User: The target is a DUF2780 domain-containing protein from Planctomycetales: MEIVEYLVEELGVSTRQAQGGAGLLLEFTQQRLDSEDFIRVANCLPAISDIIGKAPKIQYRPPRPLREKFSSLFGGLGGLAGLAETFERLGCDKVMIRKFVDAIIRFFRMKGGEEISSMLIHVLK

The starting minibinder is: PSPGEREARLQEFMRRLRELMRDIAATLRSVFAEMERRGPDDPEAQQRVGGLFYLVPAIRIEVEDQPRAMAVFEEGEREILRIYRDFVANN

Where do they meet?

Advisor: Two binder helices lie against the target's Leu66, Phe70, Leu73 and Phe74, the loop around its Tyr60, and its charged Lys69, Glu85 and Lys94. Every structure and binding effect here is computed, not measured.

User: What does p.Arg16Tyr do? Binder Arg16 hydrogen-bonds to target Ser72 and rests on Leu73.

Advisor: It is predicted to impair binding. No reliable pose emerges, but tyrosine may be unable to reproduce arginine's hydrogen bonds.

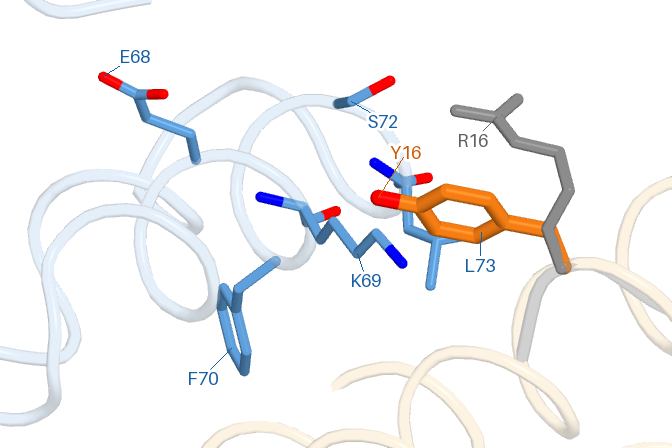
The p.Arg16Tyr variant overlaid on the earlier pose near target Ser72 and Leu73, with the old side chain gray, the new orange and target residues blue. Here and below, any dashes link polar atoms that lie close in one sampled model; the discussion ignores those that don't recur across predictions.

User: And p.Leu52Ile with p.Ile59Met? The leucine touches target Pro63, the isoleucine Phe70 and Phe74.

Advisor: The pair is predicted to be harmless, without gain, so the baseline stays. Ile52 shifts to target Leu66 and Met59 keeps both phenylalanines, suggesting some tolerance for similar hydrophobic residues.

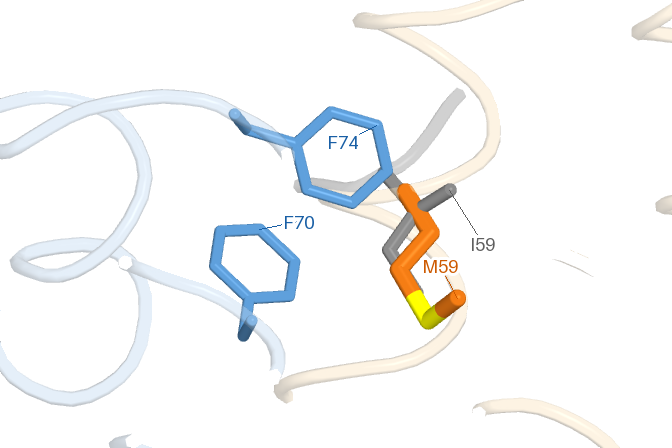
Binder p.Ile59Met beside target Phe70 and Phe74.

User: What about p.Gly51Lys with p.Leu55Phe? The glycine grazes target Tyr60, Arg61 and Pro62; the leucine contacts Pro62 and Phe70.

Advisor: The calculation disfavors this candidate. Its placement is uncertain, so crowding by either larger side chain is only a guess.

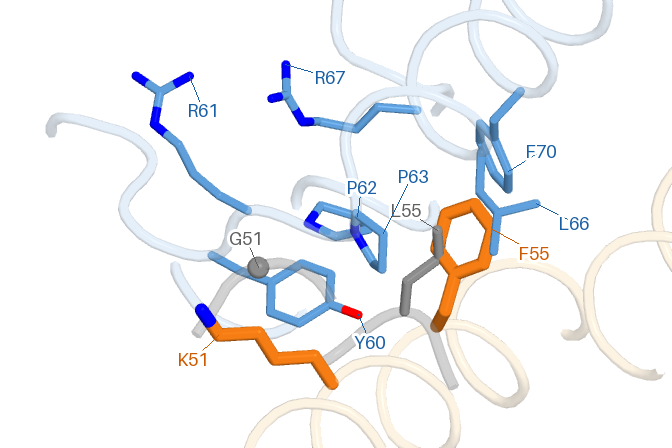
Binder p.Gly51Lys and p.Leu55Phe near target Arg61, Pro62 and Phe70.

User: Suppose p.Leu55Trp comes with p.Leu20Phe, whose leucine skims target Leu66, Phe70 and Leu73?

Advisor: Together they are expected to hurt. Again there is no dependable pose; two added rings may overfill the space around target Phe70.

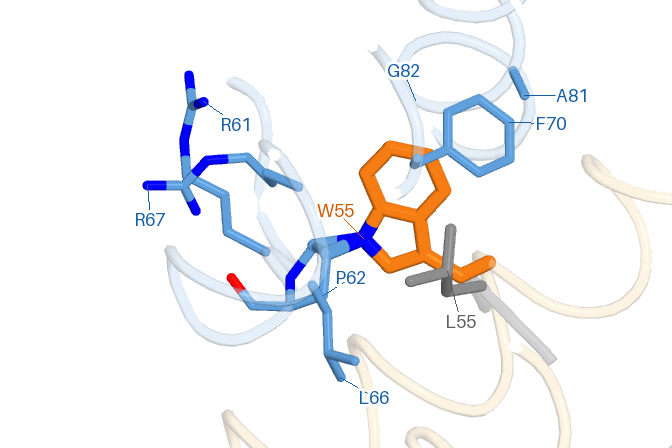
Binder p.Leu55Trp near target Pro62, Leu66 and Phe70.

User: Binder Pro57 makes no steady contact. How does p.Pro57Arg fare?

Advisor: It is predicted to improve binding and joins the baseline. Arg57 lies against target Glu85 and Glu88, forming a salt bridge with Glu88. Positive charge probably suits this acidic patch, and removing proline may also steady the helix.

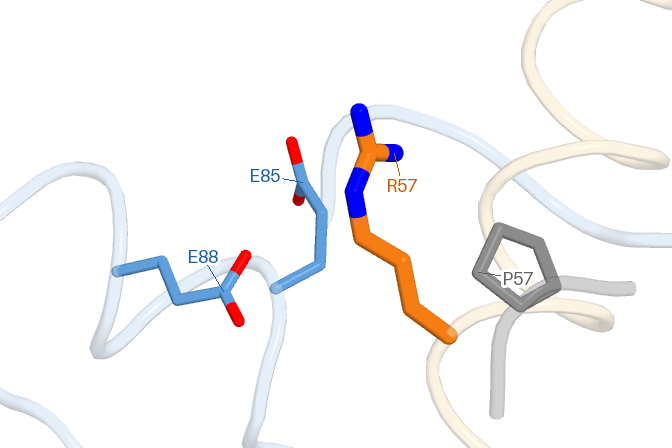
Binder p.Pro57Arg beside target Glu85 and Glu88.

User: Binder Leu20 now sits against target Phe70 and Leu73. What of p.Leu20Tyr?

Advisor: That candidate is less likely to bind, by the model. Tyr20 adds a hydrogen bond to target Leu66's backbone, but binder residues 58 and 61 lose target Ala81. The ring may push the binder out of position.

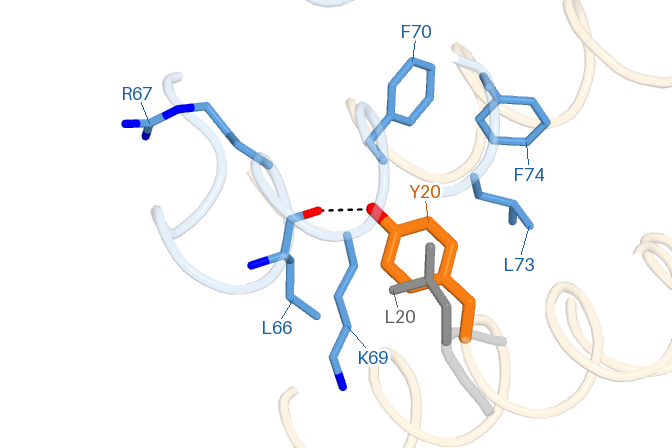
Binder p.Leu20Tyr among target Leu66, Lys69, Phe70 and Leu73.

User: And p.Glu19Asp with p.Arg57Tyr? The old residues form salt bridges with target Lys69 and Glu88, respectively.

Advisor: They are predicted to be harmful. The pose is unresolved, though a shorter acid and an uncharged ring could compromise both bridges.

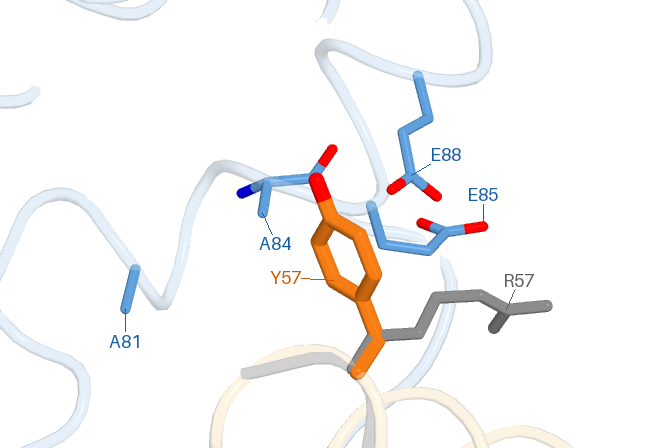
The p.Arg57Tyr variant overlaid on the earlier pose near target Glu85 and Glu88.

User: What happens with p.Thr27Glu and p.Gly51Asn? The threonine touches target Leu66, while the glycine hardly reaches the Tyr60 loop.

Advisor: The calculation favors the pair, and both carry forward. Asn51 nestles against target Tyr60, Arg61 and Pro62 and hydrogen-bonds to Arg61's backbone, while Glu27 only brushes Pro63 and Leu66. Gripping the loop is a plausible explanation, though neither replacement is tested alone.

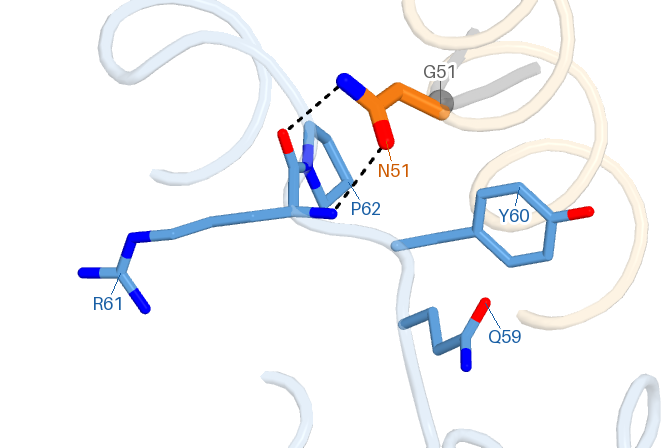
Binder p.Gly51Asn beside target Tyr60, Arg61 and Pro62.

User: How about p.Leu17Val with p.Val63Ile? The leucine grazes target Leu73 and Phe74; the valine leans on Phe74.

Advisor: This is expected to hurt. The contacts are essentially unchanged and don't explain why.

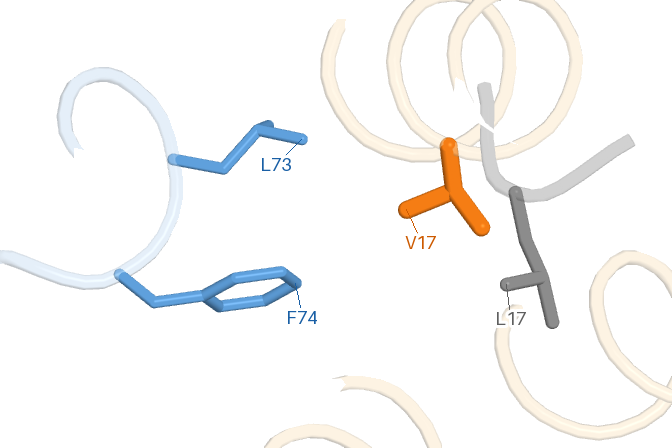
Binder p.Leu17Val near target Leu73 and Phe74.

User: Binder Tyr54 contacts target Ile58, Tyr60, Pro62, Leu77 and Glu85, and hydrogen-bonds to Gly82's backbone. What does p.Tyr54Gln do?

Advisor: Binding is predicted to be severely impaired. No trustworthy pose remains. Glutamine can hydrogen-bond, but presumably cannot replace the broad ring spanning the target's loop and helix.

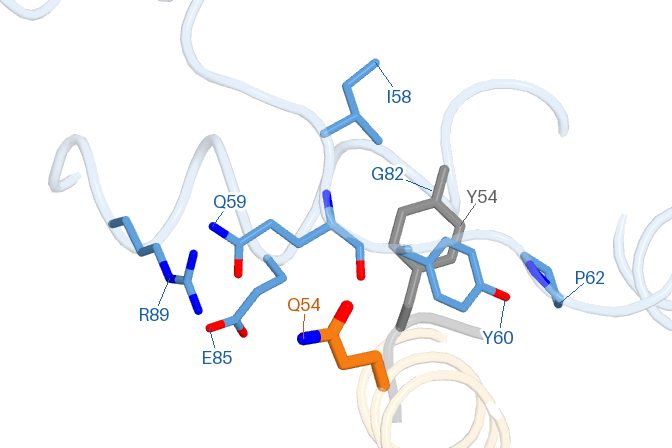
Binder p.Tyr54Gln near target Tyr60, Pro62, Gly82 and Glu85.

User: And p.Ala58Asn with p.Glu62Met? Both old residues touch target Phe70 and Ala81, and the glutamate also reaches Phe74.

Advisor: This candidate is far more likely to bind, by the model, and becomes the baseline. Asn58 hydrogen-bonds to the backbone of target Ala84 and Glu85. Met62 fits against target Phe74, Leu77, Ala81 and Lys94, and binder Arg57 now bridges to Glu85. Satisfying backbone groups and removing a charge from an oily patch may both contribute.

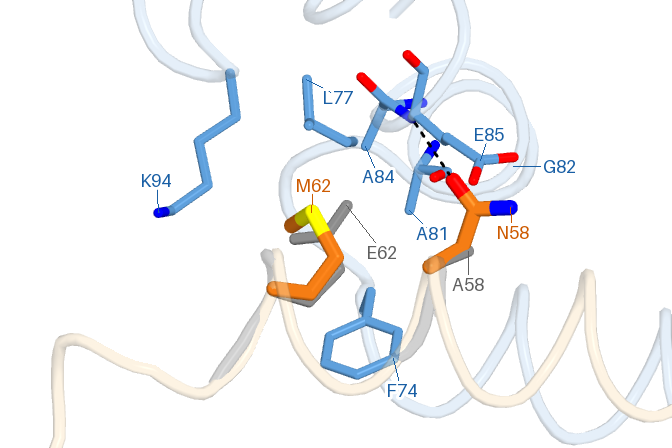
Binder p.Ala58Asn and p.Glu62Met near target Phe74, Leu77, Ala84 and Glu85, with the old binder overlaid on the new pose.

User: What about p.Arg16Lys with p.Leu55Met? The arginine still bonds to target Ser72; the leucine meets Pro62, Leu66 and Phe70.

Advisor: The pair is disfavored by the calculation. Met55 keeps those partners, but Lys16 loses the hydrogen bonds. Charge alone may be insufficient there, although the methionine could share the blame.

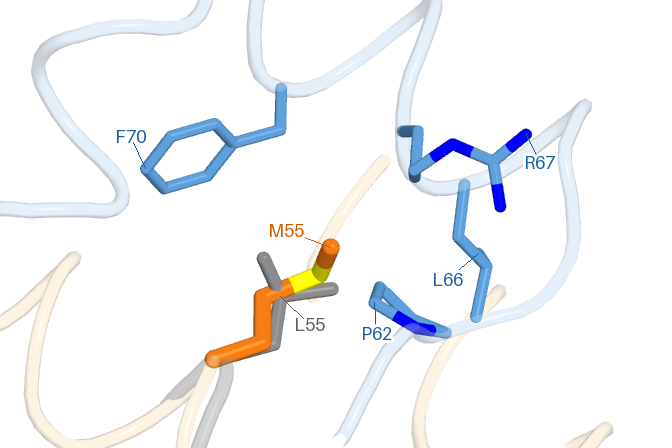
Binder p.Leu55Met beside target Pro62, Leu66 and Phe70.

User: Consider p.Ile61Leu with p.Asp65Glu. The isoleucine contacts target Ala84, Glu85, Glu88 and Lys94, hydrogen-bonding to that lysine through its backbone; the aspartate forms a salt bridge with Lys94.

Advisor: They are expected to hurt considerably. Glu65 retains the bridge, but Leu61 loses both interactions with target Lys94. Side-chain shape may matter here, though the two effects cannot be separated.

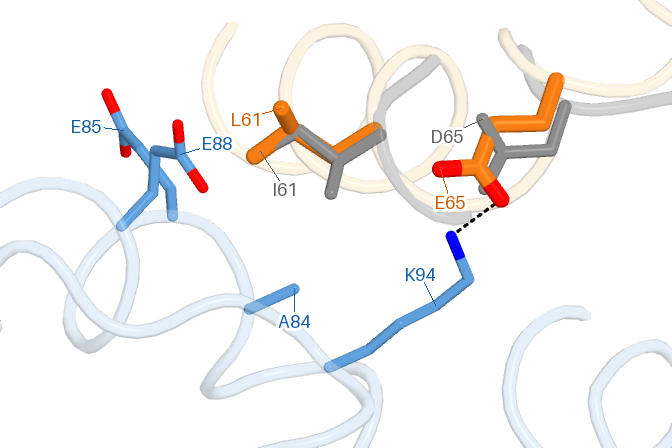
Binder p.Ile61Leu and p.Asp65Glu near target Ala84, Glu88 and Lys94.

User: And p.Glu27Trp with p.Arg57Asp? The glutamate now rests on target Leu66, and the arginine pairs with Glu85.

Advisor: The calculation strongly disfavors them. Trp27 covers target Pro63, Pro65 and Leu66, but Asp57 has no steady contact. Placing an acid near the target's glutamates probably outweighs any extra packing.

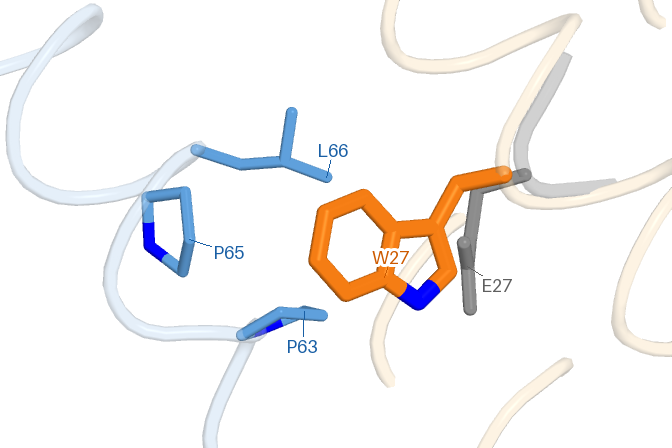
Binder p.Glu27Trp beside target Pro63, Pro65 and Leu66.

User: What of p.Gly50Ala with p.Met62Gly? The glycine brushes target Tyr60; the methionine fills the patch around Phe74 and Leu77.

Advisor: They are predicted to be very harmful. Ala50 settles on target Tyr60, but Gly62 scarcely reaches Phe74, and binder Asn58 loses its bond to Ala84. An emptied hydrophobic patch is the likelier cause.

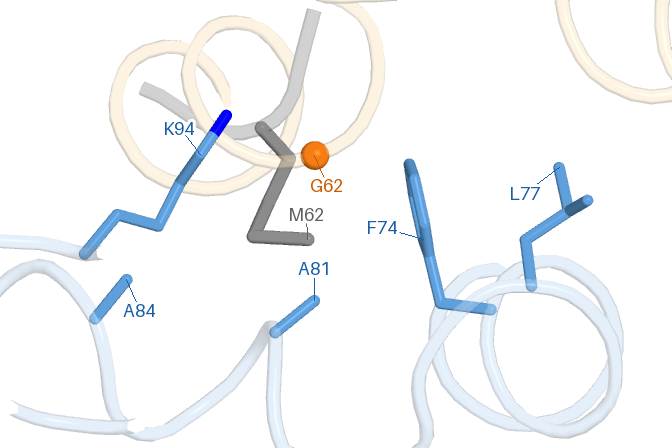
Binder p.Met62Gly near target Phe74, Leu77 and Ala81.

User: How does p.Arg16Val fare, given the arginine's bonds to target Ser72?

Advisor: It is predicted to impair binding. Val16 touches target Lys69 and Leu73, but its side chain cannot hydrogen-bond. With the tyrosine and lysine results, this suggests arginine's reach and multiple donors matter.

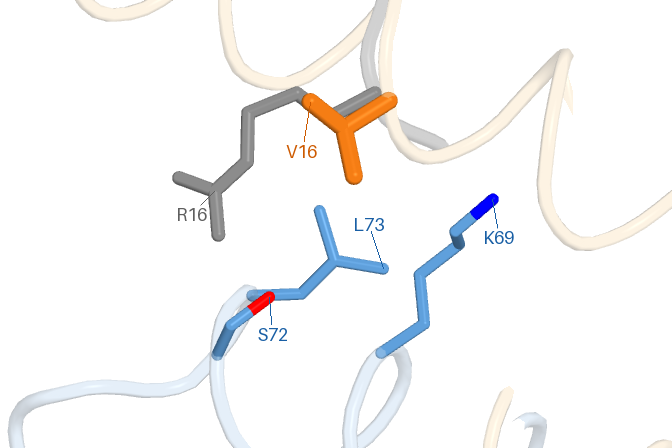
Binder p.Arg16Val near target Lys69, Ser72 and Leu73.

User: And p.Leu52Phe with p.Leu55Lys? These leucines cover target Pro63 and the Pro62, Leu66 and Phe70 cluster, respectively.

Advisor: The candidate is much less likely to bind, by the model. No clear pose results; burying lysine's charge among hydrophobic residues may be costly, as may the added ring.

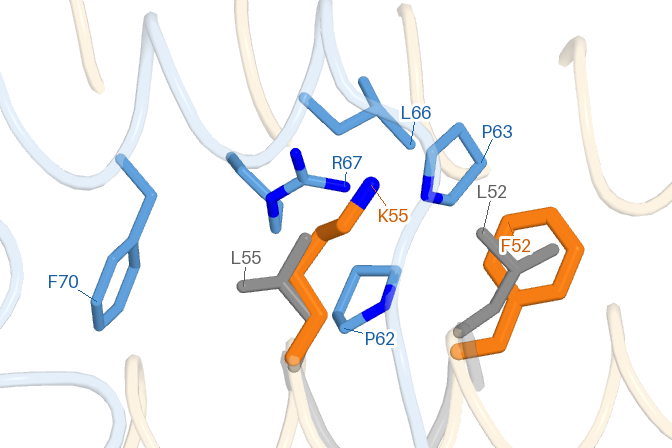
The p.Leu52Phe and p.Leu55Lys variant overlaid on the earlier pose near target Pro63, Leu66 and Phe70.

User: What does p.Arg57Tyr do alone, replacing the bridge to target Glu85?

Advisor: It is expected to hurt badly. Tyr57 contacts target Ala84, Glu85 and Glu88 and hydrogen-bonds to Glu88, while binder Asn58 loses its bond to Ala84. A neutral hydrogen bond seems a poor substitute for the charge pair.

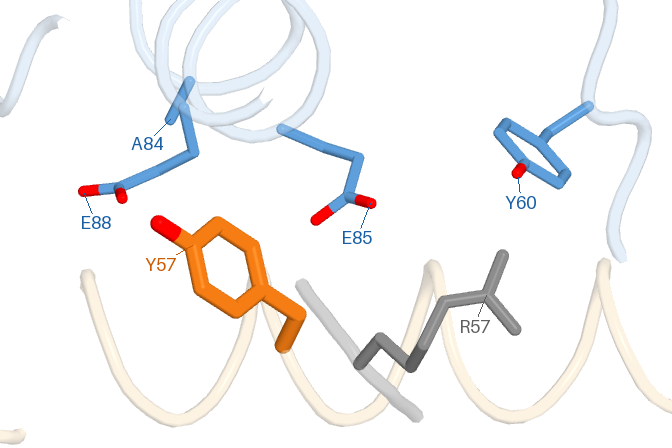
Binder p.Arg57Tyr beside target Ala84, Glu85 and Glu88.

User: And p.Arg57Met with p.Asp65Glu, where the old residues bridge to target Glu85 and Lys94?

Advisor: This is strongly disfavored by the calculation. Glu65 keeps its bridge, while Met57 hardly meets target Glu85. Lost positive charge would fit the other results at 57, but p.Asp65Glu could also contribute.

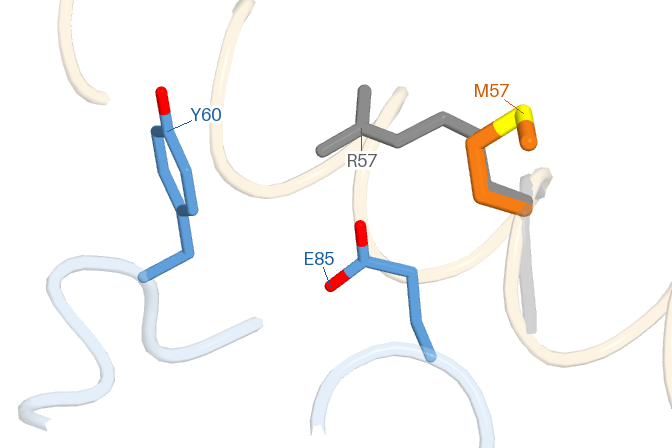
Binder p.Arg57Met near target Tyr60 and Glu85.

User: Which design is best overall?

Advisor: The one carrying p.Thr27Glu, p.Gly51Asn, p.Pro57Arg, p.Ala58Asn and p.Glu62Met. It has a confidently modelled interface and is predicted to bind far better than the start.

Its sequence is: PSPGEREARLQEFMRRLRELMRDIAAELRSVFAEMERRGPDDPEAQQRVGNLFYLVRNIRIMVEDQPRAMAVFEEGEREILRIYRDFVANN

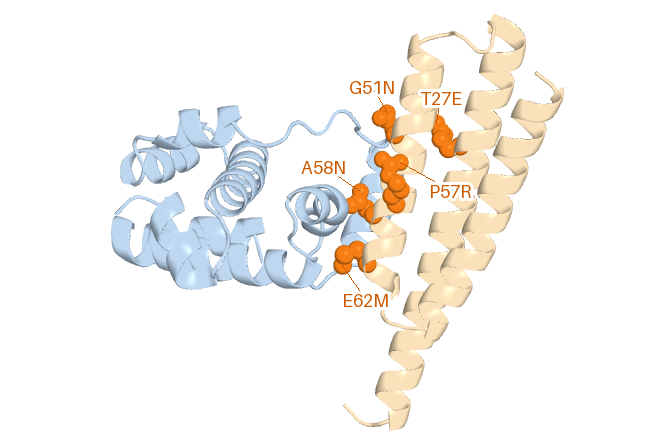
The whole final complex, with the target pale blue, the binder pale orange and side chains that differ from the start as orange spheres.

User: What does this target want from a binder?

Advisor: The predictions favor a hydrophobic center with well-placed polar partners around it. Binder Leu20, Leu55, Ile59 and Met62 cover the surface formed by target Leu66, Phe70, Phe74 and Leu77, while binder Tyr54 spans from target Tyr60 to Gly82.

Around that center, they favor arginine at binder 57 for the target's glutamates and at 16 for target Ser72. Asparagines at binder 51 and 58 reach the target's backbone, although each arrives with another replacement. Binder Ile61 and Asp65 engage target Lys94, and binder Glu19 and Asp23 pair with target Lys69.

They argue against losing the ring at binder 54, the charge at 57 or the arginine at 16, and against tyrosine at 20. On evidence from paired replacements only, they also discourage rings or charge at 55 and glycine at 62.